# Fitting a minibinder to the UPF0301 protein PKOR_18180

This site on PKOR_18180, a UPF0301 protein from the Bacteroidota/Chlorobiota group, posed a problem of mixed chemistry. Aliphatic and aromatic side chains lay among aspartates, asparagines and exposed backbone, so a binder had to cover greasy surface while compensating polar groups for the water they lost.

Target sequence: MAESKVIKPQSGSILISEPYLGDPNFERSVILLCSHQEEEGSFGLVLNRASNLHLSDVLDVFDDDFDMVLGIGGPVQYNTLHYIHRLPDLPQAVKLSEDLYWGGDFEALRTMIDTGLVNPDEIKFFLGYSGWTPGQLQEEIDKNVWIVNNNAANKLFTLDTETLWRSILREMGGKFKVLSNYPDDPRLN

Starting minibinder, 67 residues: SPFEFAIVLTPYEYARLLNGLFENNGVDVPFDEILREAEKFARGGDEYAKKSPVIQLLRELMGEMRQ

The structures and shifts in binding described here were all computed, not measured. Each mutant of the binder was made from, and compared with, the best design up to that point, called the parent sequence.

## Helix 1 and the C-terminal end

The first mutant was L21Y+Q67F. Binder L21, in helix 1, rested against target L53, while the terminal Q67 had no lasting partner. The pair was predicted to destabilize the complex. No reliable binding pose emerged, and this mutant alone could not separate the two changes.

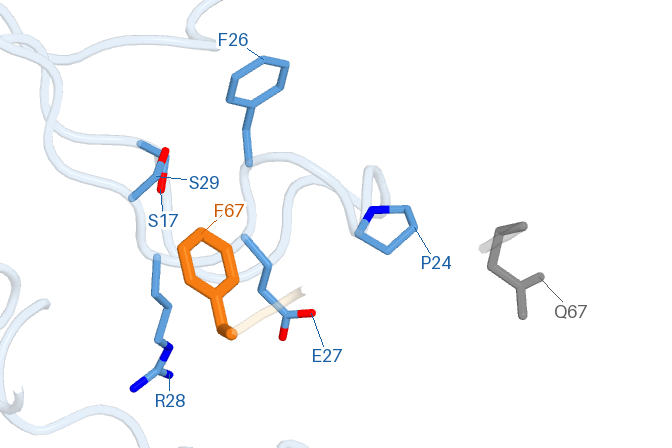
Q67F overlaid on the parent's pose, with the old side chain gray, the new one orange, and target S17, P24, F26, E27, R28 and S29 blue. Here and below, any dashes link polar atoms that lie close in one sampled model; only those that persist from model to model count as bonds in the text.

R16H replaced a helix 1 arginine that hydrogen-bonded to the backbone of target S56 and D57 and formed a salt bridge with D60. The prediction was a less stable complex, with the binder's placement uncertain. Histidine, shorter and mostly neutral, probably could not supply the same reach and charge.

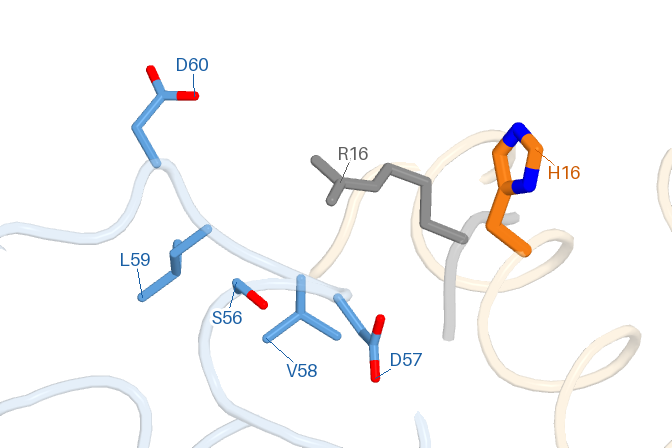
R16H beside target S56, D57, V58, L59 and D60.

L21Y then altered the leucine against target L53 on its own. It was predicted to destabilize the complex even without Q67F. There was no trustworthy pose to inspect, but a bulky phenol may have fitted poorly in the leucine's space.

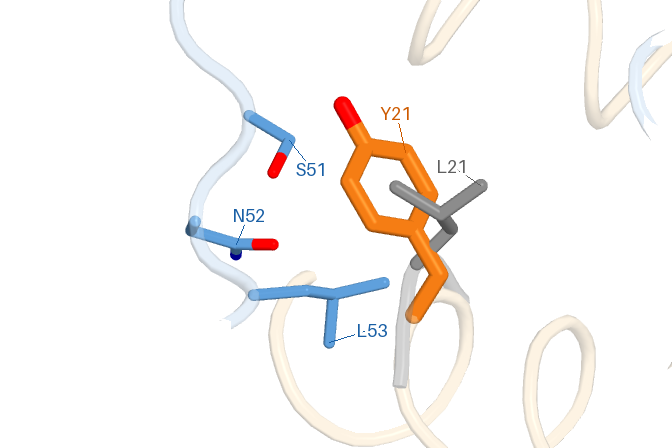
L21Y with target S51, N52 and L53.

Y14R exchanged the helix 1 tyrosine that lay against target N79. A large destabilization was predicted, and the binder found no convincing pose. A flat ring can cover an asparagine amide, a job that a flexible, charged arginine plausibly did less well.

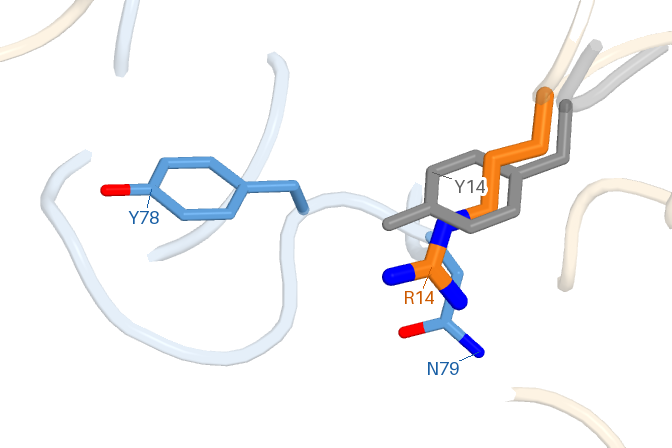
Y14R near target Y78 and N79.

E64R reversed the charge of a helix 4 glutamate that only grazed target N25, P75 and Y78. This was predicted to stabilize the complex, and the mutant became the parent sequence. The arginine itself had no persistent partner, but binder N24, R59 and M65 now packed against target N52, Y78 and S51, respectively, while binder E13 left target V58. Any benefit therefore seemed indirect.

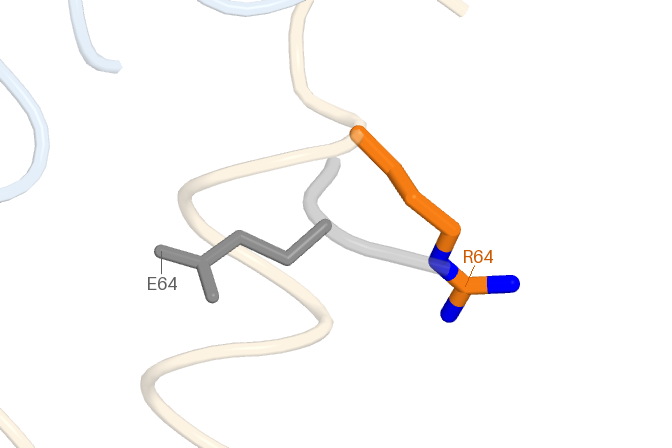
E64R, with the earlier binder overlaid on the new pose and no target residue near enough to draw.

R16I removed the arginine that, in this parent, bonded to the backbone of target S56, leaned on D57 and paired with D60. The complex was predicted to be strongly destabilized, with no dependable pose. Taken with R16H, this suggested that the acidic stretch favored a long, positively charged hydrogen-bond donor.

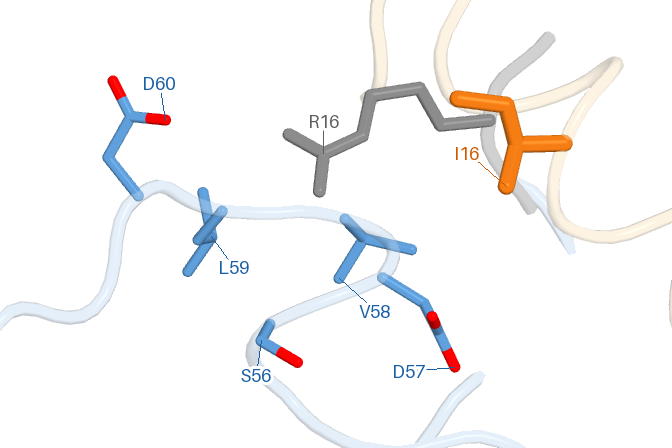
R16I alongside target residues S56 through D60.

## The N-terminal loop and the start of helix 1

I7S changed a loop residue that made a backbone hydrogen bond with target L81 and nestled against L81, Y83 and F106. Predicted stability was essentially unchanged, so the parent sequence stayed. Serine kept the bond and the F106 contact but gave up the other packing, and binder F5 lost its packing with target Q92 and G104. The backbone bond may have mattered more here than hydrophobic bulk.

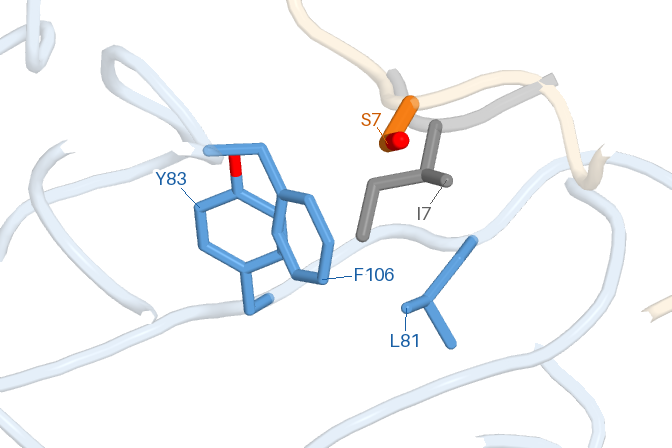
I7S with target L81, Y83 and F106.

E13D shortened the helix 1 glutamate that touched target L59. Although only a methylene was removed, the change was predicted to destabilize the complex greatly. The L59 contact disappeared and the carboxylate sat close to target D60, so lost packing and charge repulsion were the likely causes.

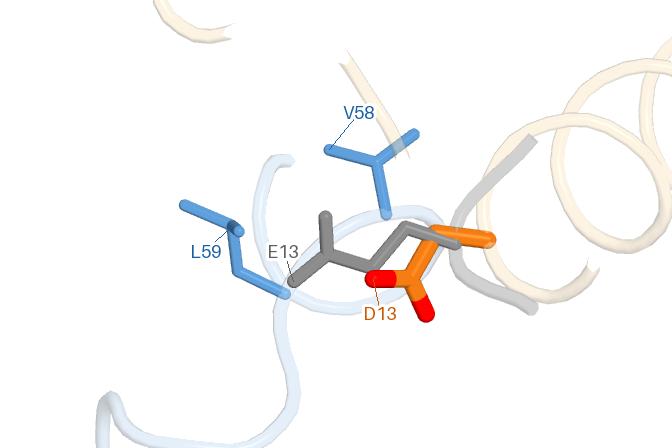
E13D next to target V58 and L59.

E13R put a positive charge at the same position against target L59. Here too, the predicted destabilization was large. The arginine looked well placed, packing against target V58, L59 and D60, bonding to the V58 backbone and forming a salt bridge with D60. However, binder R16 lost its bond to target S56, and binder N24 lost hold of target N52. The local gains may have come at the expense of the rest of the helix.

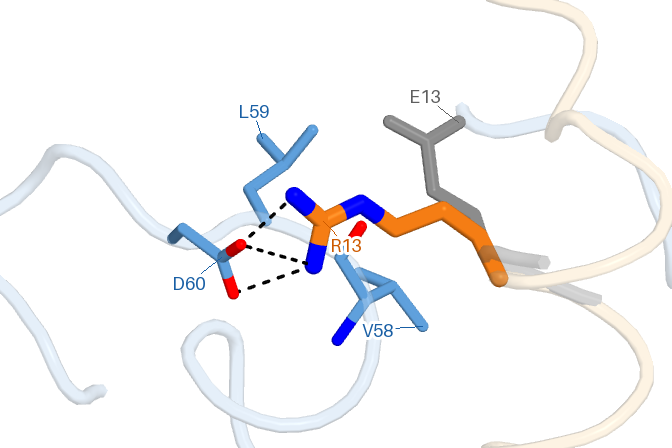
E13R with target V58, L59 and D60.

## Helix 4 and the patches around target Y129 and L53

L58F swapped the helix 4 leucine lying against target Y78 for an aromatic residue. It was predicted to stabilize the complex substantially and was carried forward. Phenylalanine kept the same partner, although binder L17 slipped off target L53. Its ring probably offered the tyrosine a broader, better-matched surface.

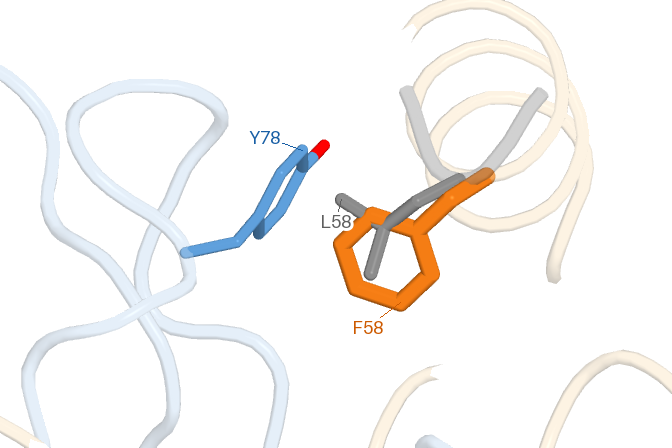
L58F beside target Y78.

F3S+G20K changed both a loop phenylalanine resting on target Y129 and a helix 1 glycine that scarcely reached target L53. Together they were predicted to stabilize the complex, and both entered the parent sequence. The serine only brushed target Q77 and T80, whereas the lysine lay along target L53 and D57. Binder P2 picked up target Y129 and binder L17 regained L53, while binder F5 and M65 shed some packing. Lysine's hydrocarbon stem and charged tip could suit a leucine beside an aspartate, but neither change was tested alone.

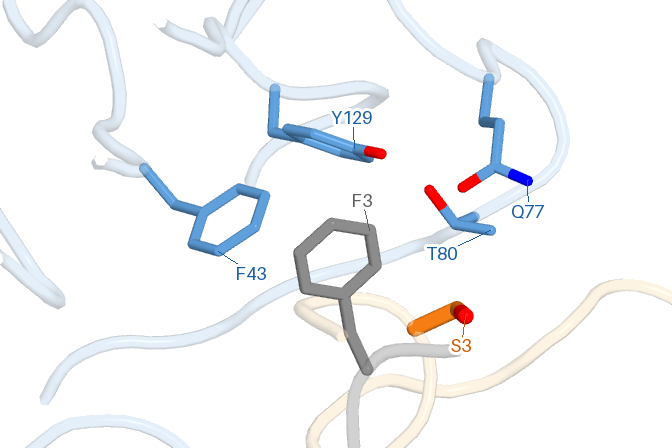
F3S among target F43, Q77, T80 and Y129.

R59W replaced a helix 4 arginine that bonded to the backbone of target P75 and touched Y78. The result was a sharp predicted destabilization. Tryptophan packed against target I72, P75 and Y78 without that bond. Binder M62 and M65 also lost their backbone bonds to target R49, and binder R66 its salt bridge with target E27, suggesting that the rigid indole displaced the binder's tail.

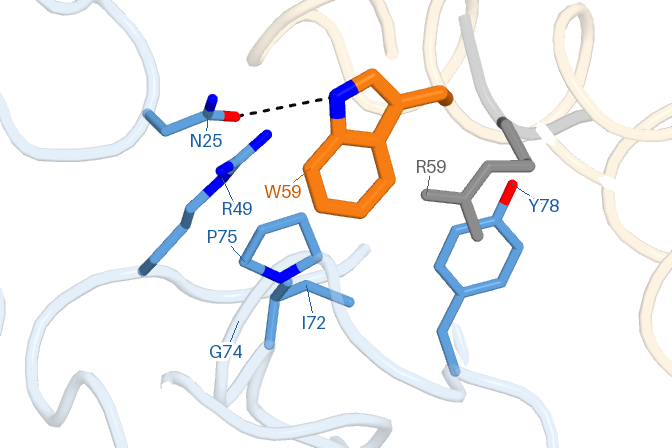
R59W with target N25, R49, I72, G74, P75 and Y78.

## The N-terminal loop and the middle of helix 1

I7H returned to the isoleucine that bonded to the backbone of target L81 and contacted L81, Y83 and F106. Histidine was predicted to stabilize the complex and was retained. Like serine, it kept only the backbone bond and the F106 contact, so the local contacts did not explain its advantage. Elsewhere, binder R16 and M65 gained packing with target V58 and N52, respectively, while binder R59 lost its bond to target P75 and binder R66 its pairing with target E27.

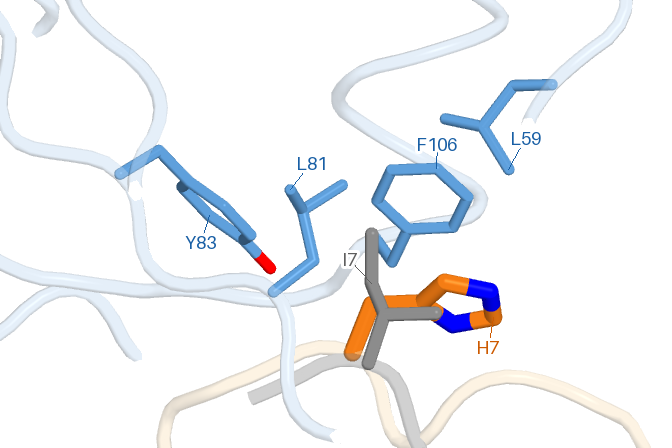
I7H near target L59, L81, Y83 and F106.

P2A trimmed the loop proline that sat against target F43 and Y129. Predicted stability hardly moved, and the parent sequence kept proline. Alanine reached both aromatic residues, so a small nonpolar group appeared sufficient.

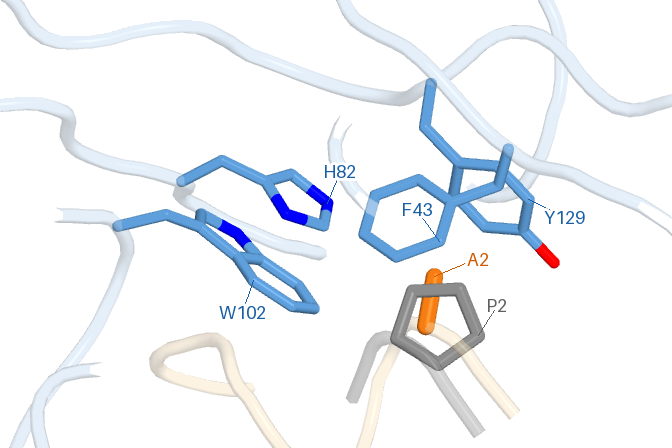
P2A with target F43, H82, W102 and Y129.

L21I altered a leucine that by now only skimmed target N52 and L53. The change was predicted to be roughly neutral and was not adopted. Isoleucine packed against L53 and binder K20 gained a salt bridge with target D57, but binder N24 and M65 lost contacts with target N52, as did binder M62 with target L127. These effects may have cancelled.

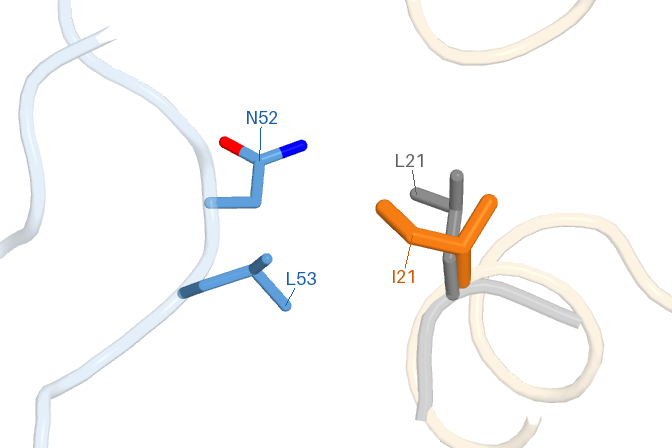
L21I beside target N52 and L53.

H7I+K20F replaced the histidine that bonded to target L81 and touched F106, along with the lysine lying on target L53 and D57. The combination was predicted to destabilize the complex and was set aside. Isoleucine recovered its earlier packing, phenylalanine kept the lysine's partners, and binder R59 regained its bond to target P75. However, binder E13 left target L59, and binder R16 lost both target V58 and its salt bridge with D60. Undoing I7H presumably contributed, leaving the effect of K20F uncertain.

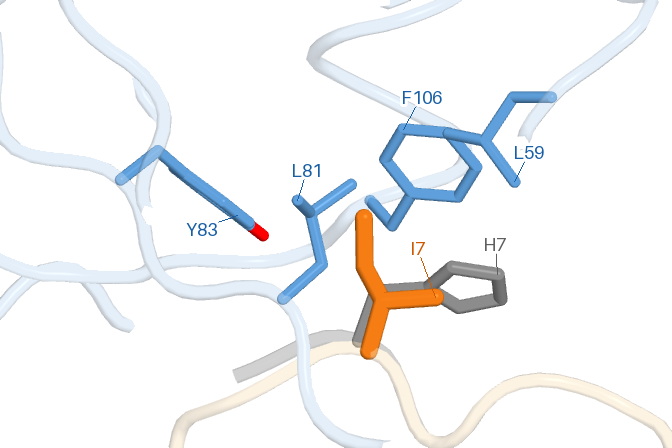
H7I with target L59, L81, Y83 and F106.

## The interface as a whole

The best design carried F3S+I7H+G20K+L58F+E64R and was predicted to form a far more stable complex than the starting binder.

Best sequence: SPSEFAHVLTPYEYARLLNKLFENNGVDVPFDEILREAEKFARGGDEYAKKSPVIQLFRELMGRMRQ

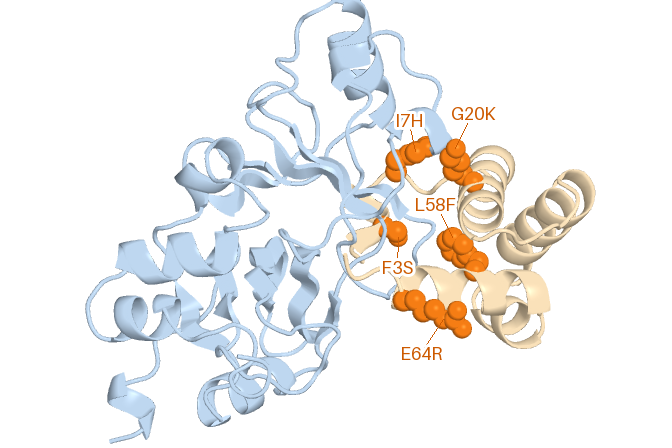
The whole final complex, with the target pale blue, the binder pale orange and the side chains that differ from the start as orange spheres.

The predictions favored an N-terminal loop held by its backbone, with binder F5, H7 and L9 bonded to target G104, L81 and N79, respectively. Histidine was preferred at position 7, and either proline or alanine served at position 2. On helix 1, they favored tyrosine at 14 against target N79, arginine at 16 reaching target S56 and D60, glutamate at 13 and an aliphatic residue at 21. Binder L17, never varied, covered target L53, V58 and L127, while lysine at 20 was supported only together with serine at 3. On helix 4, they favored phenylalanine at 58 and arginine at 59 against target Y78, plus arginine at 64 despite its lack of a steady partner.

The changes to avoid were replacing binder R16 with a shorter, largely uncharged residue, or placing arginine at 14, aspartate or arginine at 13, tyrosine at 21 or tryptophan at 59. Richer contacts at one position did not improve predicted binding in E13R or R59W, where hydrogen bonds elsewhere along the interface gave way.